Engineer: The target is a Clp R domain-containing protein from Moraxellaceae: MLSRHLEVSLRLAMTLARQKSHEYLTVEHLLLALLENTHAANTLTACNANISALRTELEAYINKHTPTVDADTDQSPQPTQSFDRILQRAIFHVQSIGGGRLVEGSDILVSMFSEHDTYAVYLLKNKVLAVLS

The starting antibody Fv, numbered sequentially along each chain, is: VH: DVQLQESGPSLVKPSQTLSLTCSVTGDALRYLPWSWIRKFPGNRLEYMGYVDHSGRTFYNPSLKSRISITRDTSKNQYYLDLNSVTTEDTATYYCANDQGDYWGQGTLVTVSA VL: DIVLTQSPATLSVTPGNSVSLSCRASQSVDNDLHWYQQKSHESPRLLIKFANQLESGIPSRFSGSGSGTDFTLSINSVETEDFGMYFCQQGYTQLTTFGGGTKLEIK

Predicted starting complex, target first:
């Protein structure tokens, strides 16, 4: 079960992809949307992340490198395998803890780090978390 | 550490194909888009295009009929082919990731009869 | 294509003084404007990303400002290692373009 705030974030990620006619709903769209999620943003800020810089980098990458479809194809953005794995992994983890706790944006961030071959994780590891070391 | 190295001929005759290889060593960065940029005599830089992790490409429209950028992810190598060269293609050629964080050292290619 | 016009073409400065380099875009590039340094026989080195974000390892005497069409690279107290070429680059469109460069040389 996802928290209401996380559901808003997932809808925002889809809206971002649809507005640009992107073929895919990517991990980068997800991270961009999570920058507006209070739980996720607070977690990133606690790690000394510059949210504004992250947003700028993600927007530029998404706009330049996400394939688009013709507006008249009636095709919705398709979640990537990485996007689906992130979500399922976070749900499974929270359910395994028990107690009826809802999945929050911070749980999605933690799950995201297992997708090592994404630009989103590259940014998190090399442009954000390197400051902490 | 990440290192990029261009390799290929330094002299190419007009009408031939210029072929260059970019070899990436260190951490495998195959998920980044990789681009080719050239610098003409007189310090003018020209973006040539990129190839991304899925093999999708973008080419500068001024080169579109002559350019091919490909990759071999198993070797961490990226290739530039520029067909039908003229003396106007004489330049230093660089490979770089498309975000500009990593650049090769550059290789001078002269097109001369 | 978005044309980037850099001025001046050459800037002579005595070490210790401060300078500003201009880059003007033919249309808005929002903040998607980046600055590179290139010394003789070296590859370009990214200094500033997205108009004002100083790259890791770049001295704090470098700074960037501007948005839209007018951008400035500033070097406070120029040092001898700072001489060379400076290029602006826009990433707003898929076709990346570069400015013509400014040569920073010793006065």
């Amino acid at each position: 079960m996802l928290s209401r705030h996380l559901e808003v974030s997932l809808r925002l990620a889809m809206t971002l992809a649809r507005q640009k006619s992107h073929e895919y709903l990517t991990v980068e769209h997800l991270l961009l949307a999570l920058l507006e999620n209070t739980h996720a943003a607070n977690t990133l800020t606690a790690c000394n992340a510059n949210i504004s810089a992250l947003r700028t980098e993600l927007e530029a990458y998404i706009n330049k490198h996400t394939p688009t479809v013709d507006a008249d194809t009636d095709q919705s953005p398709q979640p990537t395998q990485s996007f689906d794995r992130i979500l399922q992994r976070a749900i499974f983890h929270v359910q395994s803890i028990g107690g009826g706790r809802l999945v929050e944006g911070s749980d999605i961030l933690v799950s995201m780090f297992s997708e090592h071959d994404t630009y989103a994780v590259y940014l998190l590891k090399n442009k954000v978390l390197a400051v902490l070391s | 550490d990440v290192q990029l190295q261009e390799s290929g001929p330094s002299l190419v005759k007009p009408s031939q194909t210029l072929s260059l290889t970019c070899s990436v060593t260190g951490d495998a960065l195959r998920y980044l888009p990789w681009s080719w940029i050239r610098k003409f005599p007189g310090n003018r830089l020209e973006y040539m295009g990129y190839v991304d992790h899925s093999g999708r490409t973008f080419y500068n429209p001024s080169l579109k009929s002559r350019i091919s950028i490909t990759r071999d992810t198993s070797k961490n190598q990226y290739y530039l082919d520029l067909n039908s060269v003229t003396t106007e293609d004489t330049a230093t050629y660089y490979c770089a990731n498309d975000q500009g964080d990593y650049w090769g050292q550059g290789t001078l290619v002269t097109v001369s009869a | 294509d978005i044309v980037l016009t850099q001025s001046p073409a050459t800037l002579s400065v005595t070490p210790g003084n401060s300078v500003s380099l201009s880059c003007r875009a033919s249309q808005s590039v929002d903040n998607d404007l980046h600055w590179y340094q290139q010394k003789s026989h070296e590859s370009p080195r990214l200094l500033i990303k997205f108009a004002n974000q100083l790259e890791s390892g770049i001295p704090s005497r470098f700074s960037g400002s501007g948005s839209g069409t007018d951008f400035t690279l500033s070097i406070n107290s120029v040092e001898t290692e700072d001489f060379g070429m400076y290029f602006c680059q826009q990433g707003y469109t898929q076709l990346t373009t570069f400015g013509g460069g400014t040569k920073l040389e010793i006065k």

Analyst: All structures and binding effects here come from computation, not measurement.

Engineer: Rate light-chain F to N at position 50 as positive, negative or null for affinity.

Analyst: Strongly negative, by prediction. In CDR-L2, the phenylalanine lies against the target's helical residues T56, E57 and A60. Asparagine gives no reliable bound model, which suggests that a small polar group cannot replace the broad ring.

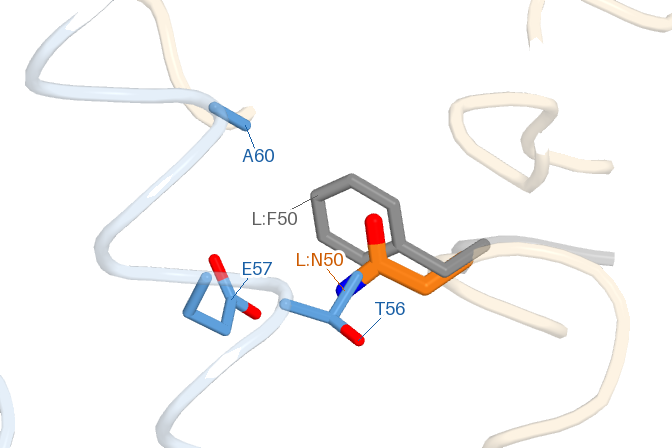
Light-chain F to N at position 50, with the old side chain gray, the new one orange, and target T56, E57 and A60 blue. Throughout, dashed lines are the polar contacts of just the one model drawn; some don't hold up in repeat predictions, and the text doesn't count them.

Engineer: How is the favourability of binding affected by heavy-chain Y to R at position 102?

Analyst: It is predicted to fall sharply. This CDR-H3 tyrosine only grazes target Y122, yet with arginine the antibody cannot be placed with confidence. So slight a contact doesn't explain the loss.

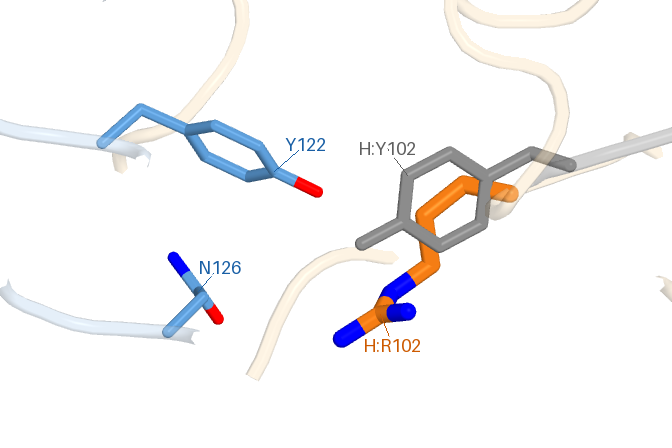
Heavy-chain Y to R at position 102, with target Y122 and N126.

Engineer: How would you characterise the impact of heavy-chain R to Y at position 30 on the bound state?

Analyst: The modelled bound state is greatly destabilised. The CDR-H1 arginine forms a salt bridge with D117 in a target loop. Tyrosine leaves the binding arrangement uncertain, plausibly because it lacks the positive charge.

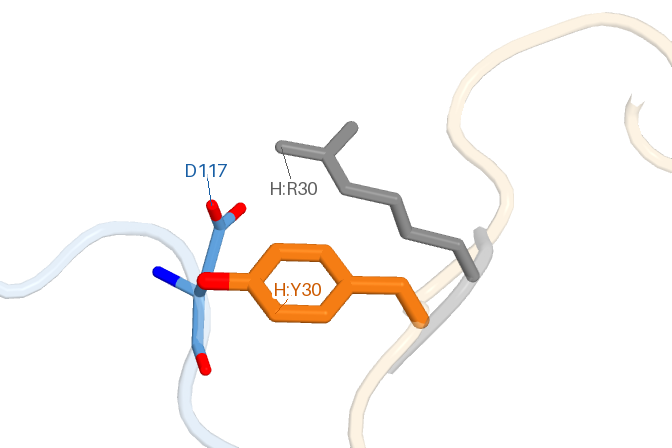
Heavy-chain R to Y at position 30, overlaid on the parent's pose beside target D117.

Engineer: Hypothetically, would light-chain Q to R at position 53 make binding worse or better?

Analyst: Better, in the prediction. The CDR-L2 glutamine rests against target A53. Arginine keeps that contact, hydrogen-bonds to the A53 backbone and reaches target E57 for a salt bridge, so its length and charge may help in this setting. It joins the parent sequence, the best design so far, on which each candidate is built.

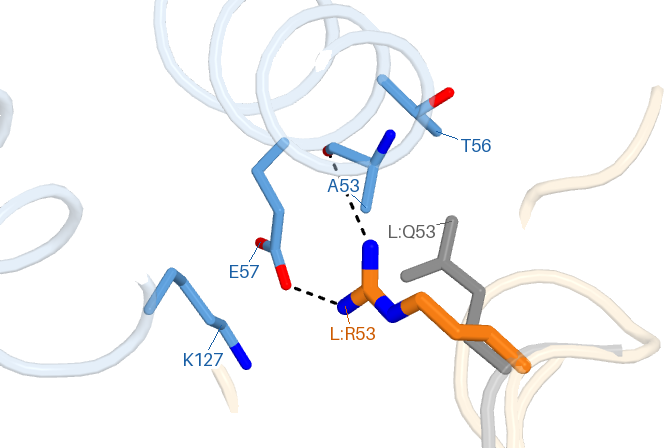
Light-chain Q to R at position 53, with target A53, T56, E57 and K127.

Engineer: How do you rate light-chain T to D at position 96 for affinity?

Analyst: Very negative, as computed. The CDR-L3 threonine hydrogen-bonds to target K64. Aspartate might seem a natural partner for lysine, but no dependable complex emerges. Heavy-chain D98 already pairs with that lysine, so another acid may bring repulsion or be costly to bury.

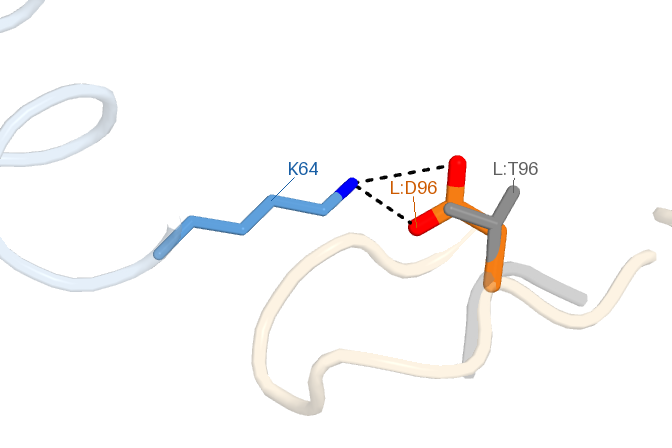
Light-chain T to D at position 96, with target K64.

Engineer: What does heavy-chain Y to K at position 31 do to the favourability of binding?

Analyst: It goes down in the model. In CDR-H1, both tyrosine and lysine lean on target D117, and lysine gains no salt bridge despite its charge. The contacts don't show why it does worse.

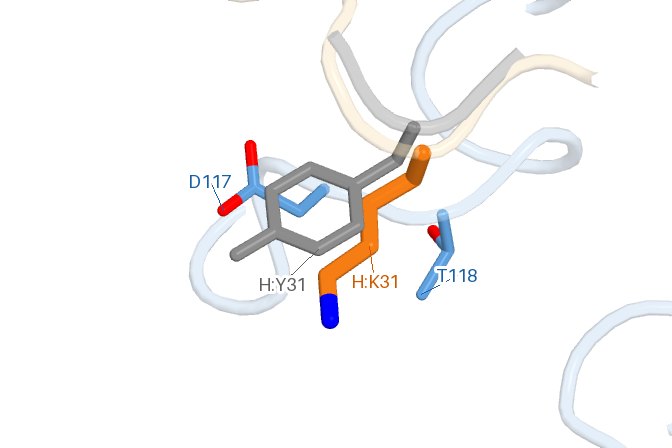
Heavy-chain Y to K at position 31, with target D117 and T118.

Engineer: How does heavy-chain Y to Q at position 31 affect the bound state?

Analyst: The bound state is predicted to be stabilised. Glutamine keeps the contact with target D117, adds a hydrogen bond to its backbone and also meets target T118. A flexible, neutral amide seems well suited to this loop's backbone. The parent sequence takes this replacement.

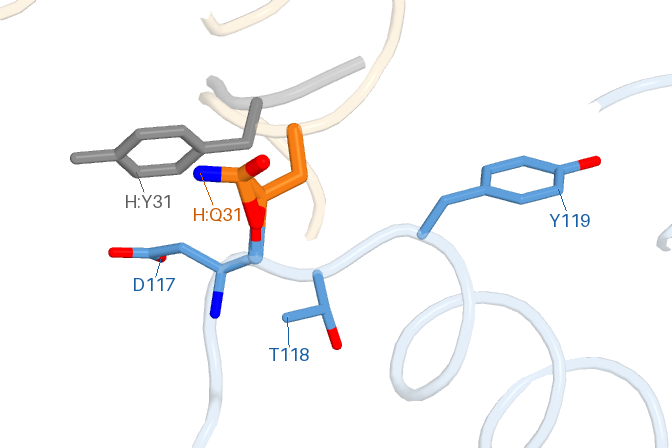
Heavy-chain Y to Q at position 31, with target D117, T118 and Y119.

Engineer: Would light-chain G to S at position 91 make this a worse binder or a better one?

Analyst: A better one is expected, and the serine is carried forward. Either residue at this CDR-L3 site only brushes target K64, so the contacts don't account for the gain. Serine may steady the loop, being less flexible than glycine.

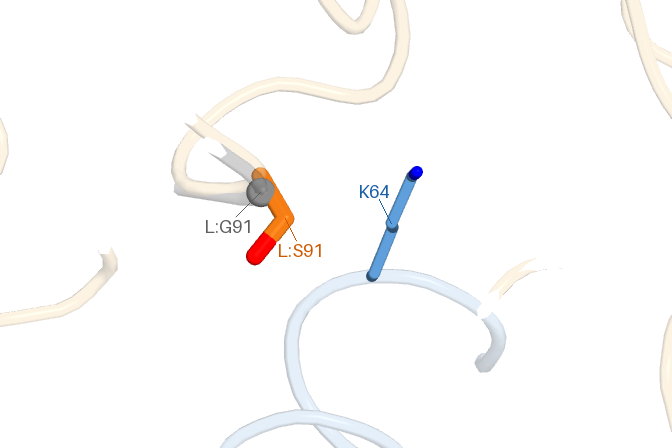
Light-chain G to S at position 91, with target K64.

Engineer: Is heavy-chain Y to L at position 50 positive, negative or null for affinity?

Analyst: Negative, by a wide predicted margin. The CDR-H2 tyrosine sits against target H65, which leucine hardly reaches. Elsewhere, heavy-chain Q31 and Y102 lose their hold on target Y122, while new contacts appear, including a hydrogen bond to it from heavy-chain D101. The aromatic ring may help seat the whole heavy chain.

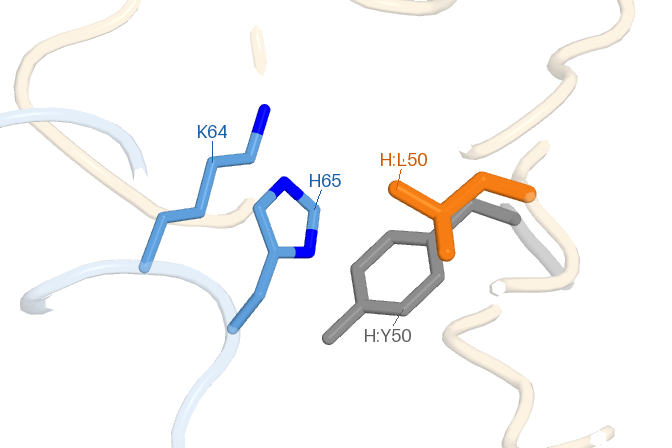
Heavy-chain Y to L at position 50, with target K64 and H65.

Engineer: How does the favourability of binding respond to heavy-chain Q to Y at position 31?

Analyst: The computed favourability drops steeply. In the current parent sequence, glutamine hydrogen-bonds to the backbone of target H116 and lies against target Y122. The restored tyrosine instead touches and hydrogen-bonds to target D117. Despite some new packing nearby, heavy-chain R30 loses its salt bridge to D117, and heavy-chain H53 its hydrogen bond to target Y61. The ring appears to make its bond at its neighbours' expense.

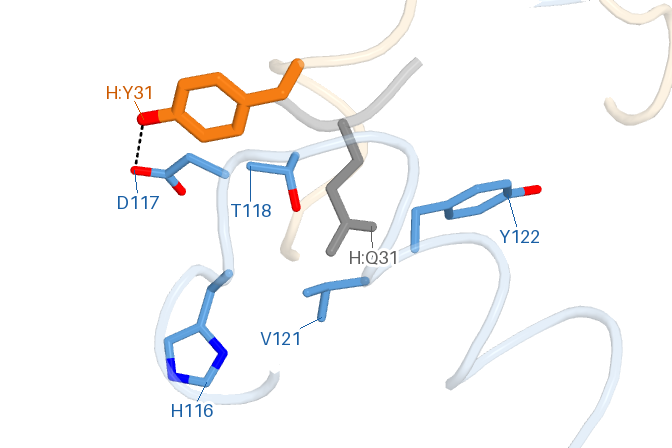
Heavy-chain Q to Y at position 31, with target H116, D117, T118 and Y122.

Engineer: What is the impact of light-chain R to K at position 53 on the bound state?

Analyst: It is destabilised, according to the prediction. Here arginine rests on target A53, whereas lysine finds no lasting contact. Heavy-chain contacts shift too, with H53 losing its bond to target Y61. Positive charge alone seems not to be what this site rewards.

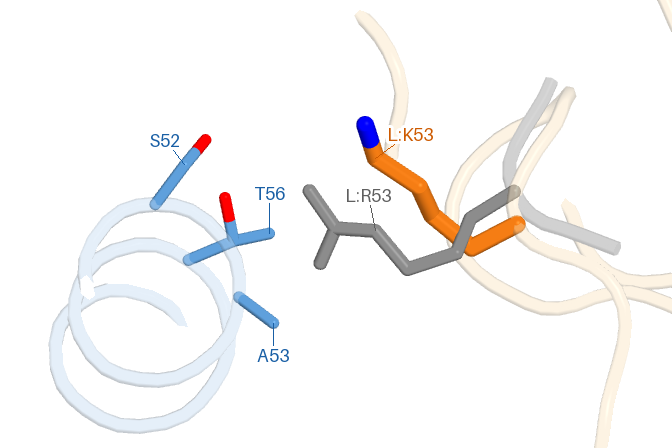
Light-chain R to K at position 53, with target S52, A53 and T56.

Engineer: Would binding be worse or better with heavy-chain P to D at position 33?

Analyst: Much worse, as modelled. This CDR-H1 proline nestles against Y61 and H65 on a target helix, and the aspartate candidate has no trustworthy bound structure. It probably loses both the loop's rigidity and a nonpolar surface suited to those rings.

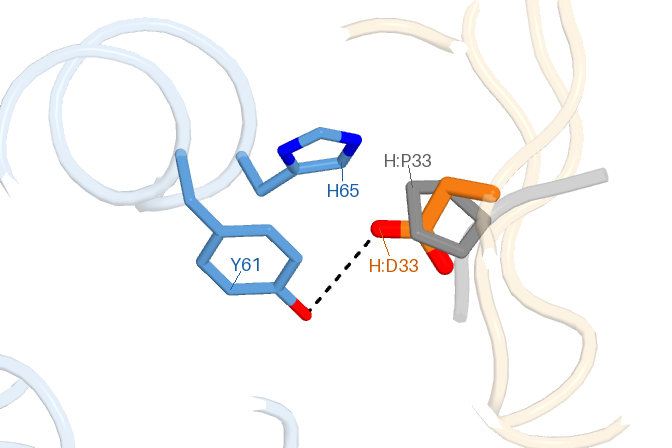
Heavy-chain P to D at position 33, with target Y61 and H65.

Engineer: Rate heavy-chain L to F at position 29 for affinity.

Analyst: Positive, the prediction says, so it enters the parent sequence. Neither residue keeps in contact with the target. Elsewhere, heavy-chain A28 now meets target Y122 and heavy-chain Q31 meets target T118, although heavy-chain H53 loses its bond to target Y61. The larger side chain may act indirectly by reshaping CDR-H1.

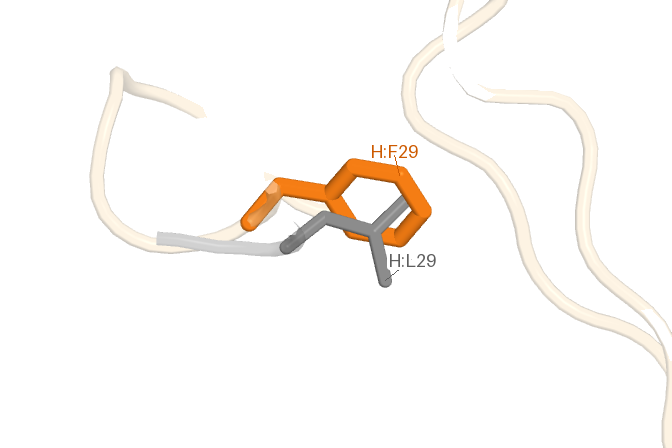
Heavy-chain L to F at position 29, with no target residue close enough to be drawn.

Engineer: How is the favourability of binding affected by heavy-chain D to R at position 101?

Analyst: It is expected to go down. The CDR-H3 aspartate only skims target Y122, while arginine puts a positive charge near target K127. Repulsion may outweigh a new contact between heavy-chain Q99 and target Y119.

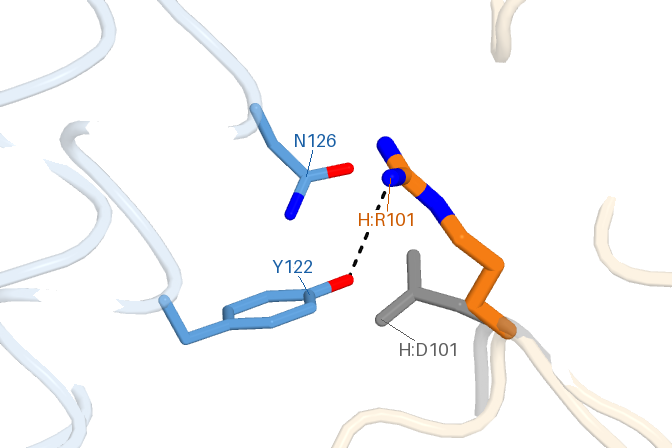
Heavy-chain D to R at position 101, with target Y122 and N126.

Engineer: How would you characterise the bound state after light-chain N to T at position 31?

Analyst: Essentially unaltered in the model, so asparagine stays. It makes only glancing contact with target T56 from CDR-L1, and threonine makes none that persists. This site seems peripheral.

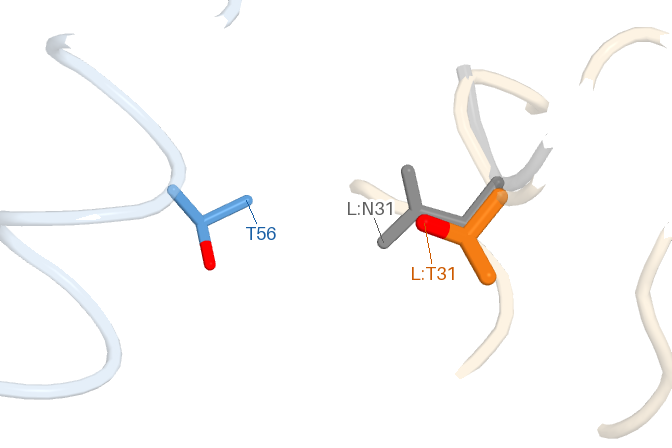
Light-chain N to T at position 31, with target T56.

Engineer: Hypothetically, would heavy-chain H to N at position 53 make binding worse or better?

Analyst: Neither, as far as the prediction can tell, and histidine stays. In CDR-H2, it lightly touches target Y61 and D117, while asparagine hydrogen-bonds to Y61. That bond may only repay the cost of giving up bonds to water.

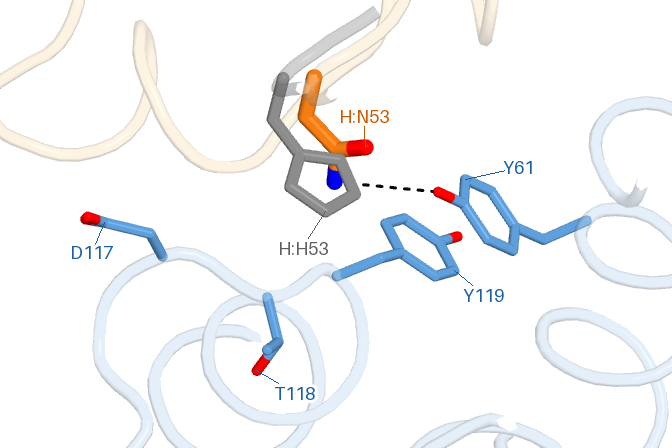
Heavy-chain H to N at position 53, with target Y61, D117, T118 and Y119.

Engineer: Is light-chain R to Q at position 53 positive, negative or null for affinity?

Analyst: About null, as computed, so arginine remains. It now forms a salt bridge with target E57 but also sits near the positive target K127. Glutamine has neither interaction and only grazes target A53 and T56. Attraction and repulsion may roughly cancel, and arginine's earlier advantage seems to depend on the surrounding sequence.

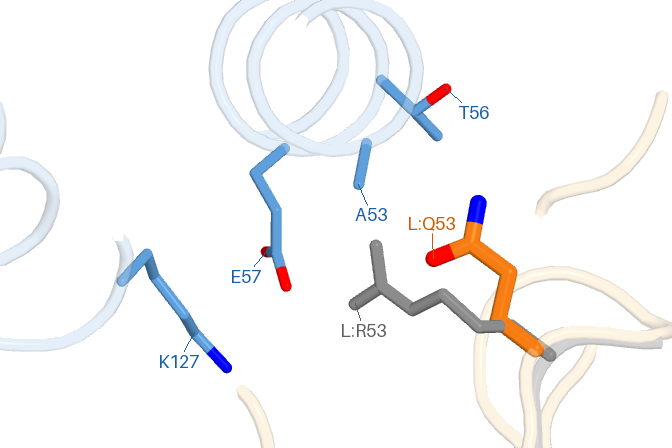
Light-chain R to Q at position 53, with target A53, T56, E57 and K127.

Engineer: Which design comes out best overall?

Analyst: The predictions favour this one: VH: DVQLQESGPSLVKPSQTLSLTCSVTGDAFRQLPWSWIRKFPGNRLEYMGYVDHSGRTFYNPSLKSRISITRDTSKNQYYLDLNSVTTEDTATYYCANDQGDYWGQGTLVTVSA VL: DIVLTQSPATLSVTPGNSVSLSCRASQSVDNDLHWYQQKSHESPRLLIKFANRLESGIPSRFSGSGSGTDFTLSINSVETEDFGMYFCQQSYTQLTTFGGGTKLEIK

It carries light-chain Q to R at position 53 and G to S at position 91, with heavy-chain Y to Q at position 31 and L to F at position 29. It is predicted to bind far better than the starting design, and its interface is modelled with confidence.

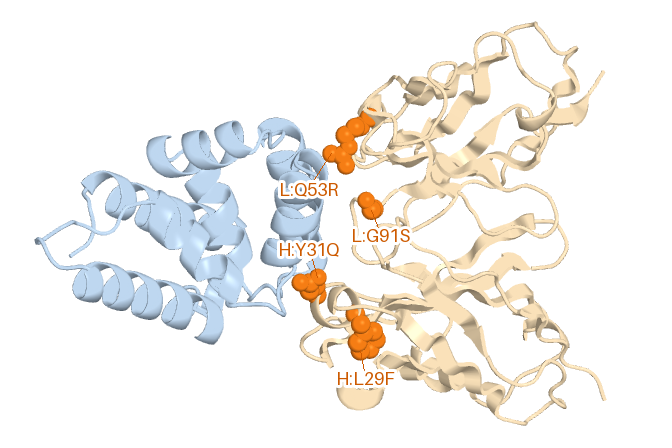
The whole final complex, with the target pale blue, the binder pale orange and the side chains that differ from the start as orange spheres.

Engineer: What does this target want from a binder?

Analyst: The predictions favour rings against its helical surface: light-chain F50 over target T56, E57 and A60, heavy-chain P33 against target Y61 and H65, and heavy-chain Y50 against H65. Around these, the target's charges have matched partners. Target D117 pairs with heavy-chain R30, target K64 with heavy-chain D98 and the neutral light-chain T96, and target E57 with light-chain K49 and R53, although glutamine does about as well as that arginine in the final setting.

Along the target's H116 to Y122 stretch, they favour an amide at heavy-chain position 31 that can bond to the backbone, with heavy-chain L32 and Y102 meeting target Y122. Heavy-chain F29 and light-chain S91 are also preferred, probably for shaping their loops.

They argue against trading the contact rings for smaller side chains, removing the heavy-chain R30 charge, or putting aspartate at light-chain position 96. Lysine at heavy-chain position 31 or light-chain position 53 is also disfavoured, as is arginine at heavy-chain position 101 or 102. A nearby opposite charge or an extra hydrogen bond is not enough by itself to improve predicted binding.